# Mutations at a minibinder interface with ATP synthase subunit delta

The target was the delta subunit of Streptococcus ATP synthase, or possibly one domain of it.

Target sequence: MDKKTQALVEQYARSLVEVAFEQDAVSTIQEEVRQILTVFAETNLKTFLSQVNVTSEAKKESLSFFQESCSVYMNNFLEVISLNDRANILYDVLKLVLELFDQEDNTYDVTVTSASPLSEEQKTRLLTIVSQKFEIKTRRLVEKIDEELIGGFVIKAKNKFVDTSIRSQLQAFKMNLK

Starting minibinder, 71 residues: MKLTREEIAEINRGFVVARLLIAIARHSDDPEDRAELKRKAREQLDRIERQAGGDDFASERLRRLRRALDA

In silico complex, binder last:
């Protein structure tokens, strides 16, 4: 993504975040952004919105399908996106909105990848350790299973991670947990 | 049997997915890609039908979208 497009993405994302705080609608907009991104993951919408041969009217129509289930704030935002022909960057804008909300609250999802499911007690201990070591608040634990891991686990939050799998332990050993 | 608020919200999201898949298929020039998108849309409509359990809430919309898919 070039610098001009990146600046535009930041402009739209910060504008929506600002509206969310001004209107006391952070929780509402945050959930709506997550739902829209789920639809992006279940369809070819990102590619569709990026195609030059797809008309602005077709792109606007596709975005209108969200209007039945979203707040007036999100719907107004989607209309602005359509009026300025910015549908091609919408995915990146919404991803950044979630990152900006996380930065504002210092609250993050914790992703753990392990070879086998963790017990509820293990999950609780993990969230406490991550909160202390990363100096963040934790929102929820997202568990992923990778049977190819040979012992240990990989944790990610706030662009930080600890890979304690055997294949990574020798390389990351000295990175230390100071 | 009454649908919960969560079940209704999931059904509505499913309709958004189905409508998008149909719209995207209409703009595809590749017959195989178009067929695959239509198959996924049909699967989504079948899922919605099961989630609705015969409730009239979704019946007319399902019929309309199935007709659009088969056209």
């Amino acid at each position: 993504m070039d610098k001009k497009t990146q600046a535009l993405v930041e402009q739209y994302a910060r504008s929506l975040v600002e509206v969310a705080f001004e209107q006391d609608a952070v929780s509402t907009i945050q959930e709506e952004v997550r739902q829209i991104l789920t639809v992006f993951a279940e369809t070819n919408l990102k590619t569709f919105l990026s195609q030059v041969n797809v008309t602005s009217e077709a792109k606007k129509e596709s975005l209108s399908f969200f209007q039945e289930s979203c707040s007036v704030y999100m719907n107004n935002f989607l209309e602005v996106i359509s009026l300025n022909d910015r549908a091609n960057i919408l995915y990146d804008v919404l991803k950044l909105v979630l990152e900006l909300f996380d930065q504002e609250d210092n609250t993050y999802d914790v992703t753990v990848t392990s070879a086998s499911p963790l017990s509820e007690e293990q999950k609780t201990r993990l969230l406490t350790i991550v909160s202390q070591k990363f100096e963040i608040k934790t929102r929820r634990l997202v568990e992923k299973i990778d049977e190819e891991l040979i012992g240990g686990f990989v944790i990610k939050a706030k662009n930080k991670f600890v890979d304690t799998s055997i294949r990574s332990q020798l390389q990351a050993f000295k990175m230390n947990l100071k | 049997m009454k649908l919960t608020r969560e079940e209704i919200a999931e059904i509505n999201r499913g309709f958004v997915v189905a409508r998008l898949l149909i719209a995207i298929a209409r703009h595809s020039d590749d017959p195989e890609d178009r067929a695959e998108l239509k198959r996924k849309a049909r699967e989504q409509l079948d899922r919605i039908e099961r989630q609705a359990g015969g409730d009239d809430f979704a019946s007319e919309r399902l019929r309309r979208l199935r007709r659009a898919l088969d056209a």

The site was mostly helical, with a hydrophobic patch formed by target V39, L45, F48, F65 and F66. Polar T43, N44 and S62 and acidic E42, E61 and E68 accompanied it. All structures were computed, so every binding effect described here is a prediction, not a measurement.

Each candidate was made from the working design, meaning the best design up to that point, and compared with it.

## Helix 1 and the hydrophobic patch

The starting binder presented V16, V17, L20, L21, I24 and H27 along helix 1. On the same helix, R13 and R19 formed salt bridges with target E42 and E68, respectively.

Candidate 1 carried I24L in helix 1, and modelled binding moved downward from that of the starting design. Binder I24 had rested against target N44 and F48, whereas the leucine variant could not be placed reliably. Because the two side chains are isomers, shape probably mattered more than hydrophobicity.

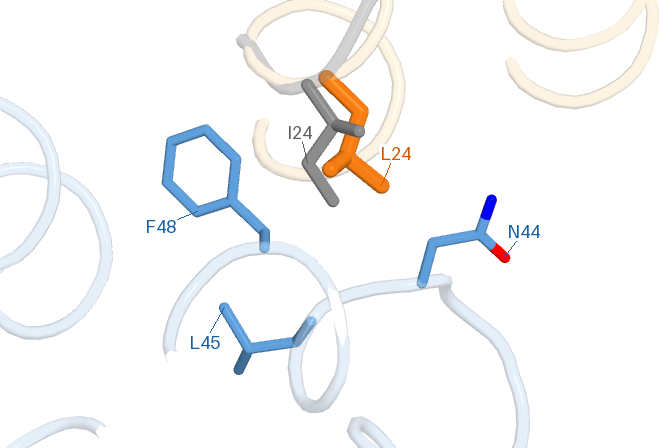
I24L overlaid on the earlier pose, with the old side chain in gray, the new one in orange, and target N44, L45 and F48 in blue. Each close-up shows one of several predicted models, with close polar atoms joined by dashes; a bond that most other predictions lack is treated as absent in the text.

Candidate 2 combined L20Y and L21E in helix 1 and was predicted to be a looser binder. Binder L20 had contacted target L45, S62 and F65, and binder L21 had touched target T43. No dependable complex emerged. A bulky phenol or a carboxylate could each have disturbed this largely nonpolar face, and neither mutation was kept.

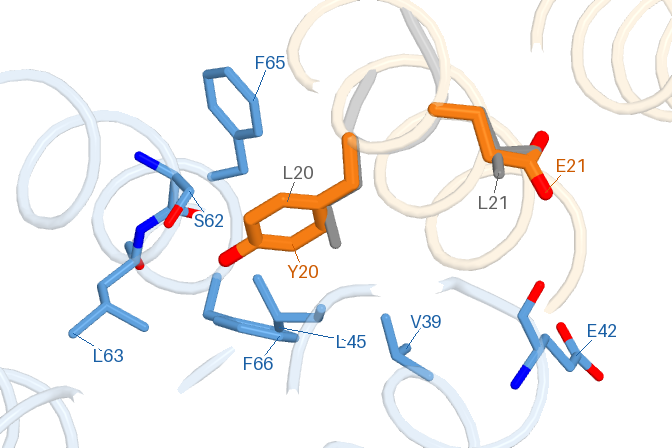
L20Y and L21E superimposed on the earlier pose, with target V39, E42, L45, S62, L63, F65 and F66.

In candidate 3, V16I and L21F were predicted to improve binding greatly. Binder I16 kept the valine's contacts with target V39, F65 and F66, while binder F21 stayed against target T43. Farther along helix 1, A23 newly reached target F65, and H27 reached target A58. The larger hydrophobic side chains may have seated the helix more snugly, although neither was tested alone. Both entered the working design.

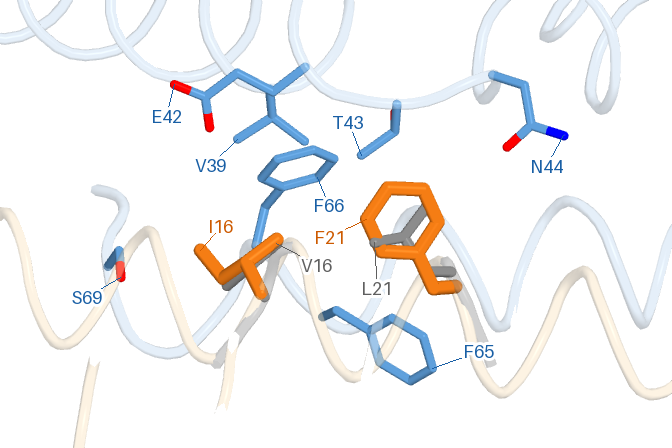
V16I and L21F beside target V39, E42, T43, N44, F65, F66 and S69.

## Around target F65 and F48

After E7Q and R19E in helix 1 (candidate 4), computed binding fell relative to the working design. Binder position 7 made no persistent target contact with either side chain, and E19 lay against target F65 as the arginine had. Binder R26 gained a salt bridge to target E61, but this apparently did not offset the cost of the pair, which was discarded.

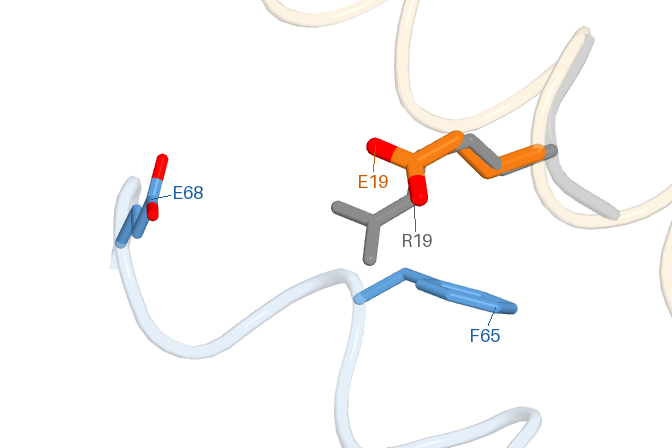
R19E with target F65 and E68.

Candidate 5, with L20Y and A23S, was expected to bind far more loosely. Binder L20 and A23 had both leaned on target F65, and the variant had no well-defined placement. Tyrosine may have crowded the patch, while serine brought a hydroxyl toward an aromatic surface, but their effects could not be separated.

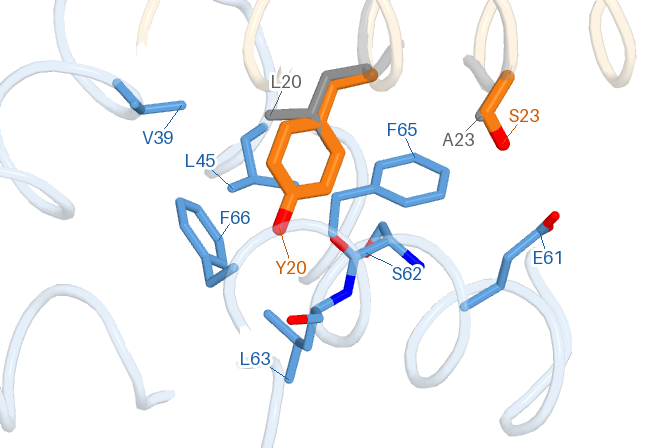
L20Y and A23S overlaid on the earlier pose, among target V39, L45, E61, S62, L63, F65 and F66.

In candidate 6, I24F had essentially no effect on predicted binding. The binder's phenylalanine preserved the contacts with target N44 and F48 and also reached L45. The position thus accepted an aromatic ring without benefiting from it, and I24 was retained. The contacts did not explain why leucine had been less well tolerated.

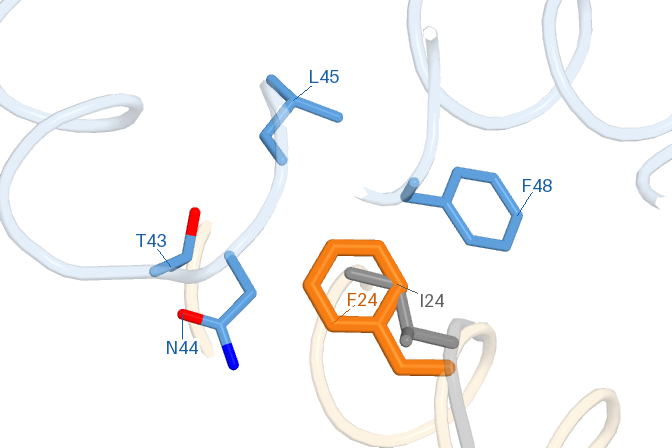
I24F next to target T43, N44, L45 and F48.

With R19E alone (candidate 7), modelled binding declined. Binder E19 still touched target F65, but binder R13 lost its contact with target V39. The starting salt bridge to target E68 was already absent from the working design, so breaking it was not the cause. More plausibly, a negative charge was unwelcome near that acidic residue.

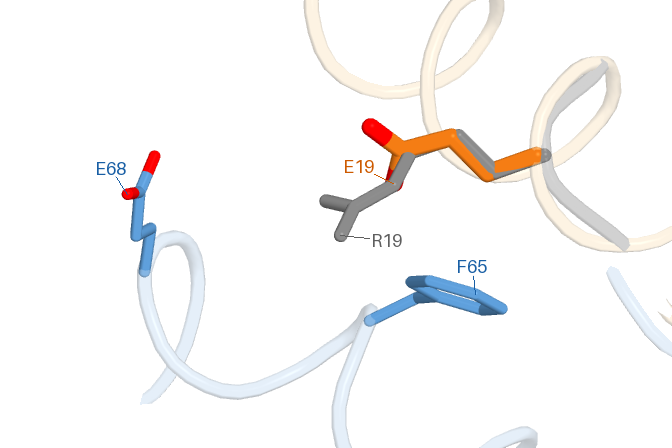
The single mutation R19E near target F65 and E68.

## The polar rim and the flanking helices

Candidate 8 paired R13K with R19F in helix 1 and was predicted to be a much looser binder. Binder R13 had lain along target T38 and V39 while pairing with E42, and binder R19 had rested on target F65. The variant could not be positioned with confidence. Lysine keeps the charge but lacks arginine's reach and hydrogen-bonding geometry, and phenylalanine removes a charge altogether, so either could have contributed.

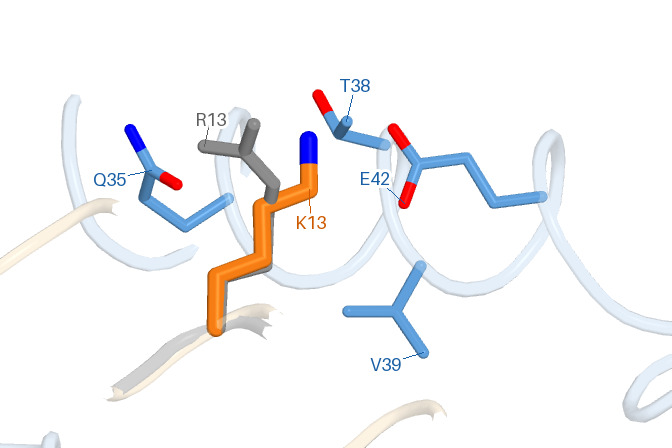
R13K superimposed on the earlier pose, with target Q35, T38, V39 and E42.

In candidate 9, R19E together with L37N in helix 2 was predicted to weaken binding. Binder L37 had only grazed target N44, whereas the asparagine formed a hydrogen bond to it. Binder E19 remained on target F65, and binder R26 again paired with target E61. These added polar contacts apparently did not compensate for the charge reversal at position 19.

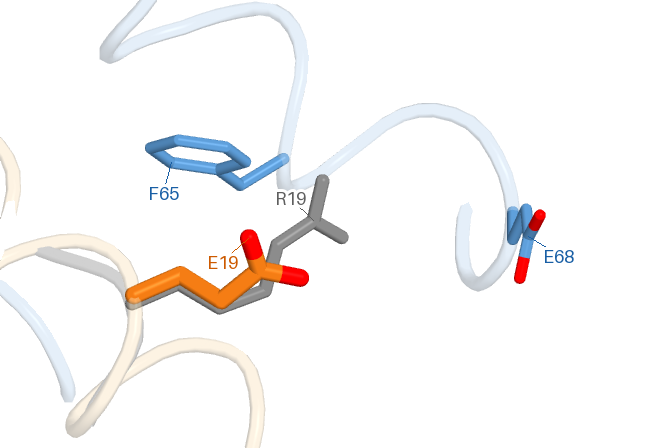
R19E alongside target F65 and E68.

Following I24V in helix 1 and R61H in helix 3 (candidate 10), computed binding dropped sharply. Binder I24 had met target N44 and F48, while binder R61 had only brushed target E68. No reliable arrangement was found for the variant. The shorter valine may have underfilled its space, or the loss of positive charge near target E68 may have mattered.

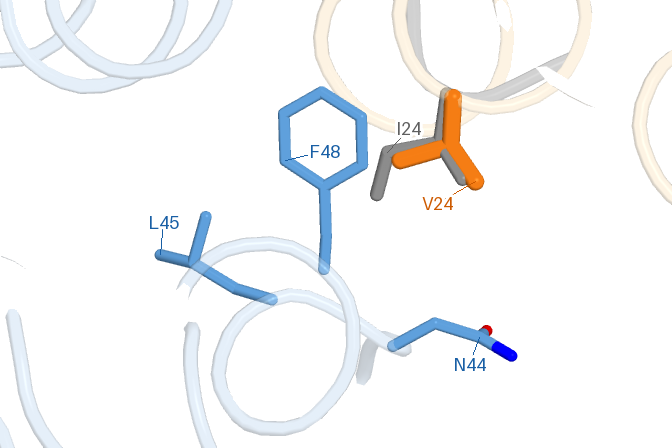
I24V with target N44, L45 and F48.

Candidate 11 carried Q44R in helix 2 and was predicted to be a tighter binder. The glutamine had made no lasting contact with the target, but the arginine formed a salt bridge with target E42, already the partner of binder R13. A long cationic side chain apparently let helix 2 engage the acidic rim. Q44R joined V16I and L21F in the working design.

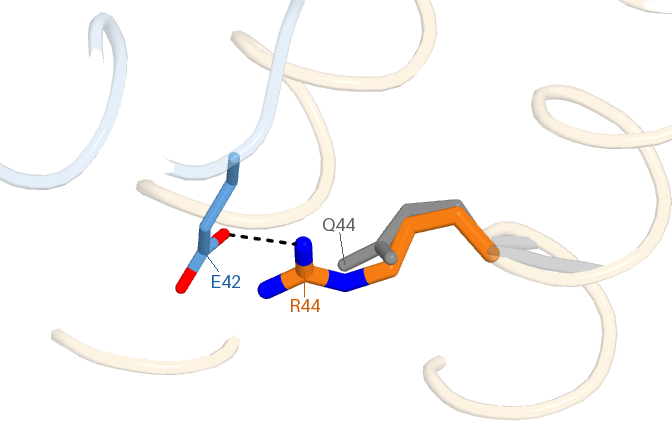
Q44R and target E42.

## The middle of helix 1

In candidate 12, R19H and L20G were predicted to weaken binding severely. Both original binder residues had touched target F65, with the leucine also spanning target L45 and S62, and the variant yielded no credible complex. Glycine removes the hydrophobic side chain and tends to destabilize helices, while histidine is shorter than arginine and mostly neutral. Their individual shares remained unresolved.

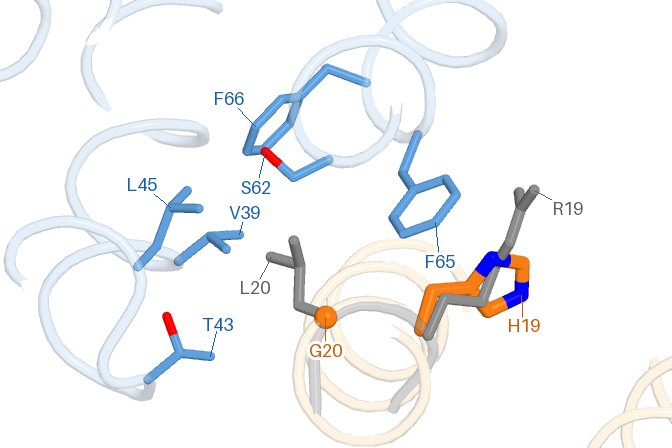
R19H and L20G overlaid on the earlier pose, with target V39, T43, L45, S62, F65 and F66.

After L20K and H27Y (candidate 13), modelled binding moved steeply downward. Binder L20 had occupied the hydrophobic patch and binder H27 had contacted target F48 and A58, but the variant's placement was uncertain. Burying a charged lysine was a plausible cost, although a contribution from the larger ring at position 27 could not be excluded.

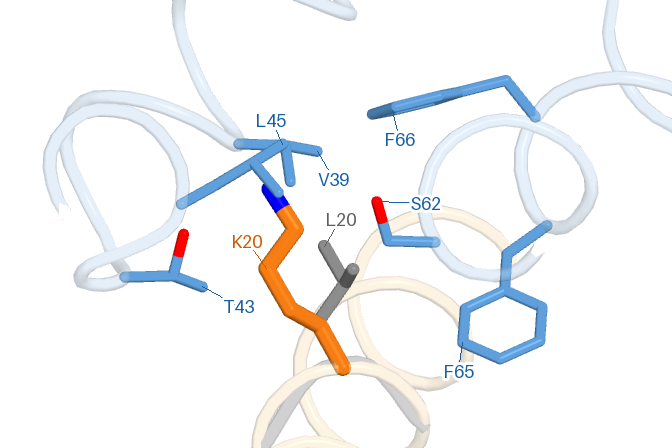
L20K superimposed on the earlier pose, among target V39, T43, L45, S62, F65 and F66.

Candidate 14, bearing L20Y alone, was expected to bind more loosely than the working design. The binder adopted a different pose. In place of target L45, S62 and F65, its Y20 met target S15, L16, V19, N76, F77 and V80 and hydrogen-bonded to the backbone of target Y73. The relocation suggested that tyrosine fitted the original site poorly, and L20 was retained.

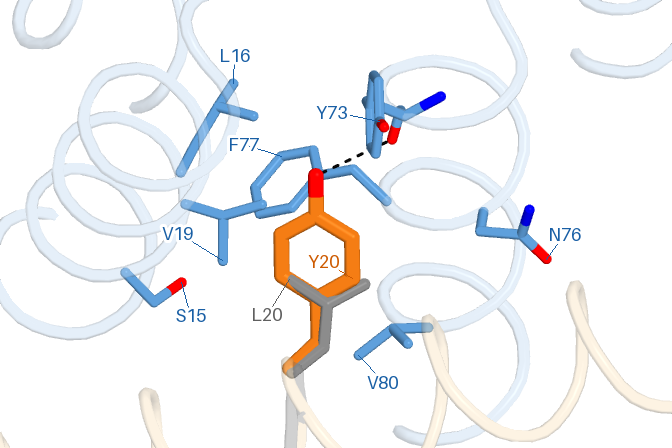
L20Y with the old binder laid onto the new pose, beside target S15, L16, V19, Y73, N76, F77 and V80.

In candidate 15, A23L in helix 1 and R47E in helix 2 were predicted to improve binding. Binder A23 had touched only target F65, whereas the leucine also reached target F48, E61 and S62. Binder L20 additionally gained contact with target T43. Position 47 had no stable target partner before or after, so fuller packing at position 23 was the likelier explanation, though it was not isolated. Both mutations were kept.

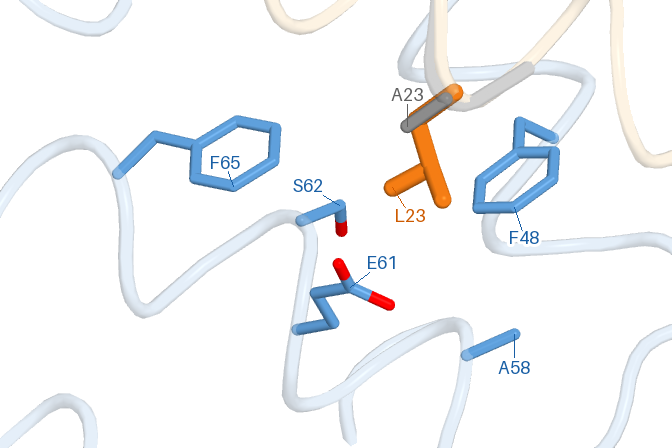
A23L among target F48, A58, E61, S62 and F65.

## The interface as a whole

Candidate 15 was the best design overall, carrying V16I, L21F, A23L, Q44R and R47E. Its interface was modelled with confidence, and its predicted binding far exceeded that of the starting design.

Final sequence: MKLTREEIAEINRGFIVARLFILIARHSDDPEDRAELKRKARERLDEIERQAGGDDFASERLRRLRRALDA

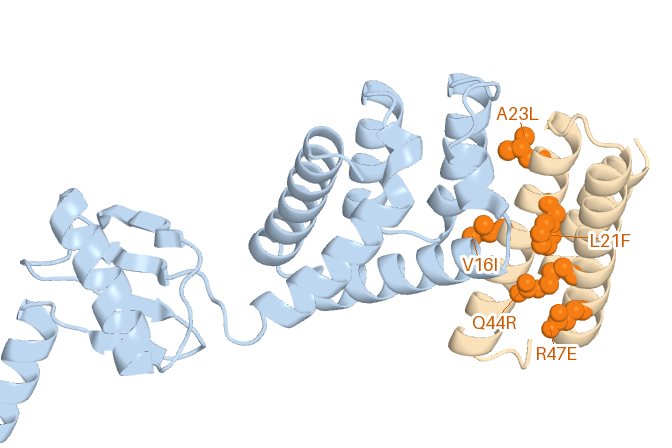
The final complex, with the target in pale blue, the binder in pale orange and side chains that differ from the start as orange spheres.

The predictions favored a hydrophobic face on binder helix 1, with I16, L20 and L23 gathered around target F65, V17 and F21 against target T43, and I24 and H27 against target F48. Larger nonpolar side chains at binder positions 16, 21 and 23 featured in the predicted gains, always as part of paired mutations. Position 20 favored leucine, and position 24 accepted isoleucine or phenylalanine.

At the rim, the predictions favored binder arginines at positions 13 and 44, facing target E42, and at position 19, beside target F65. They argued against tyrosine at position 20, glutamate at 19 and leucine at 24. Glycine or lysine at position 20 also appeared best avoided, although each was seen only alongside another mutation.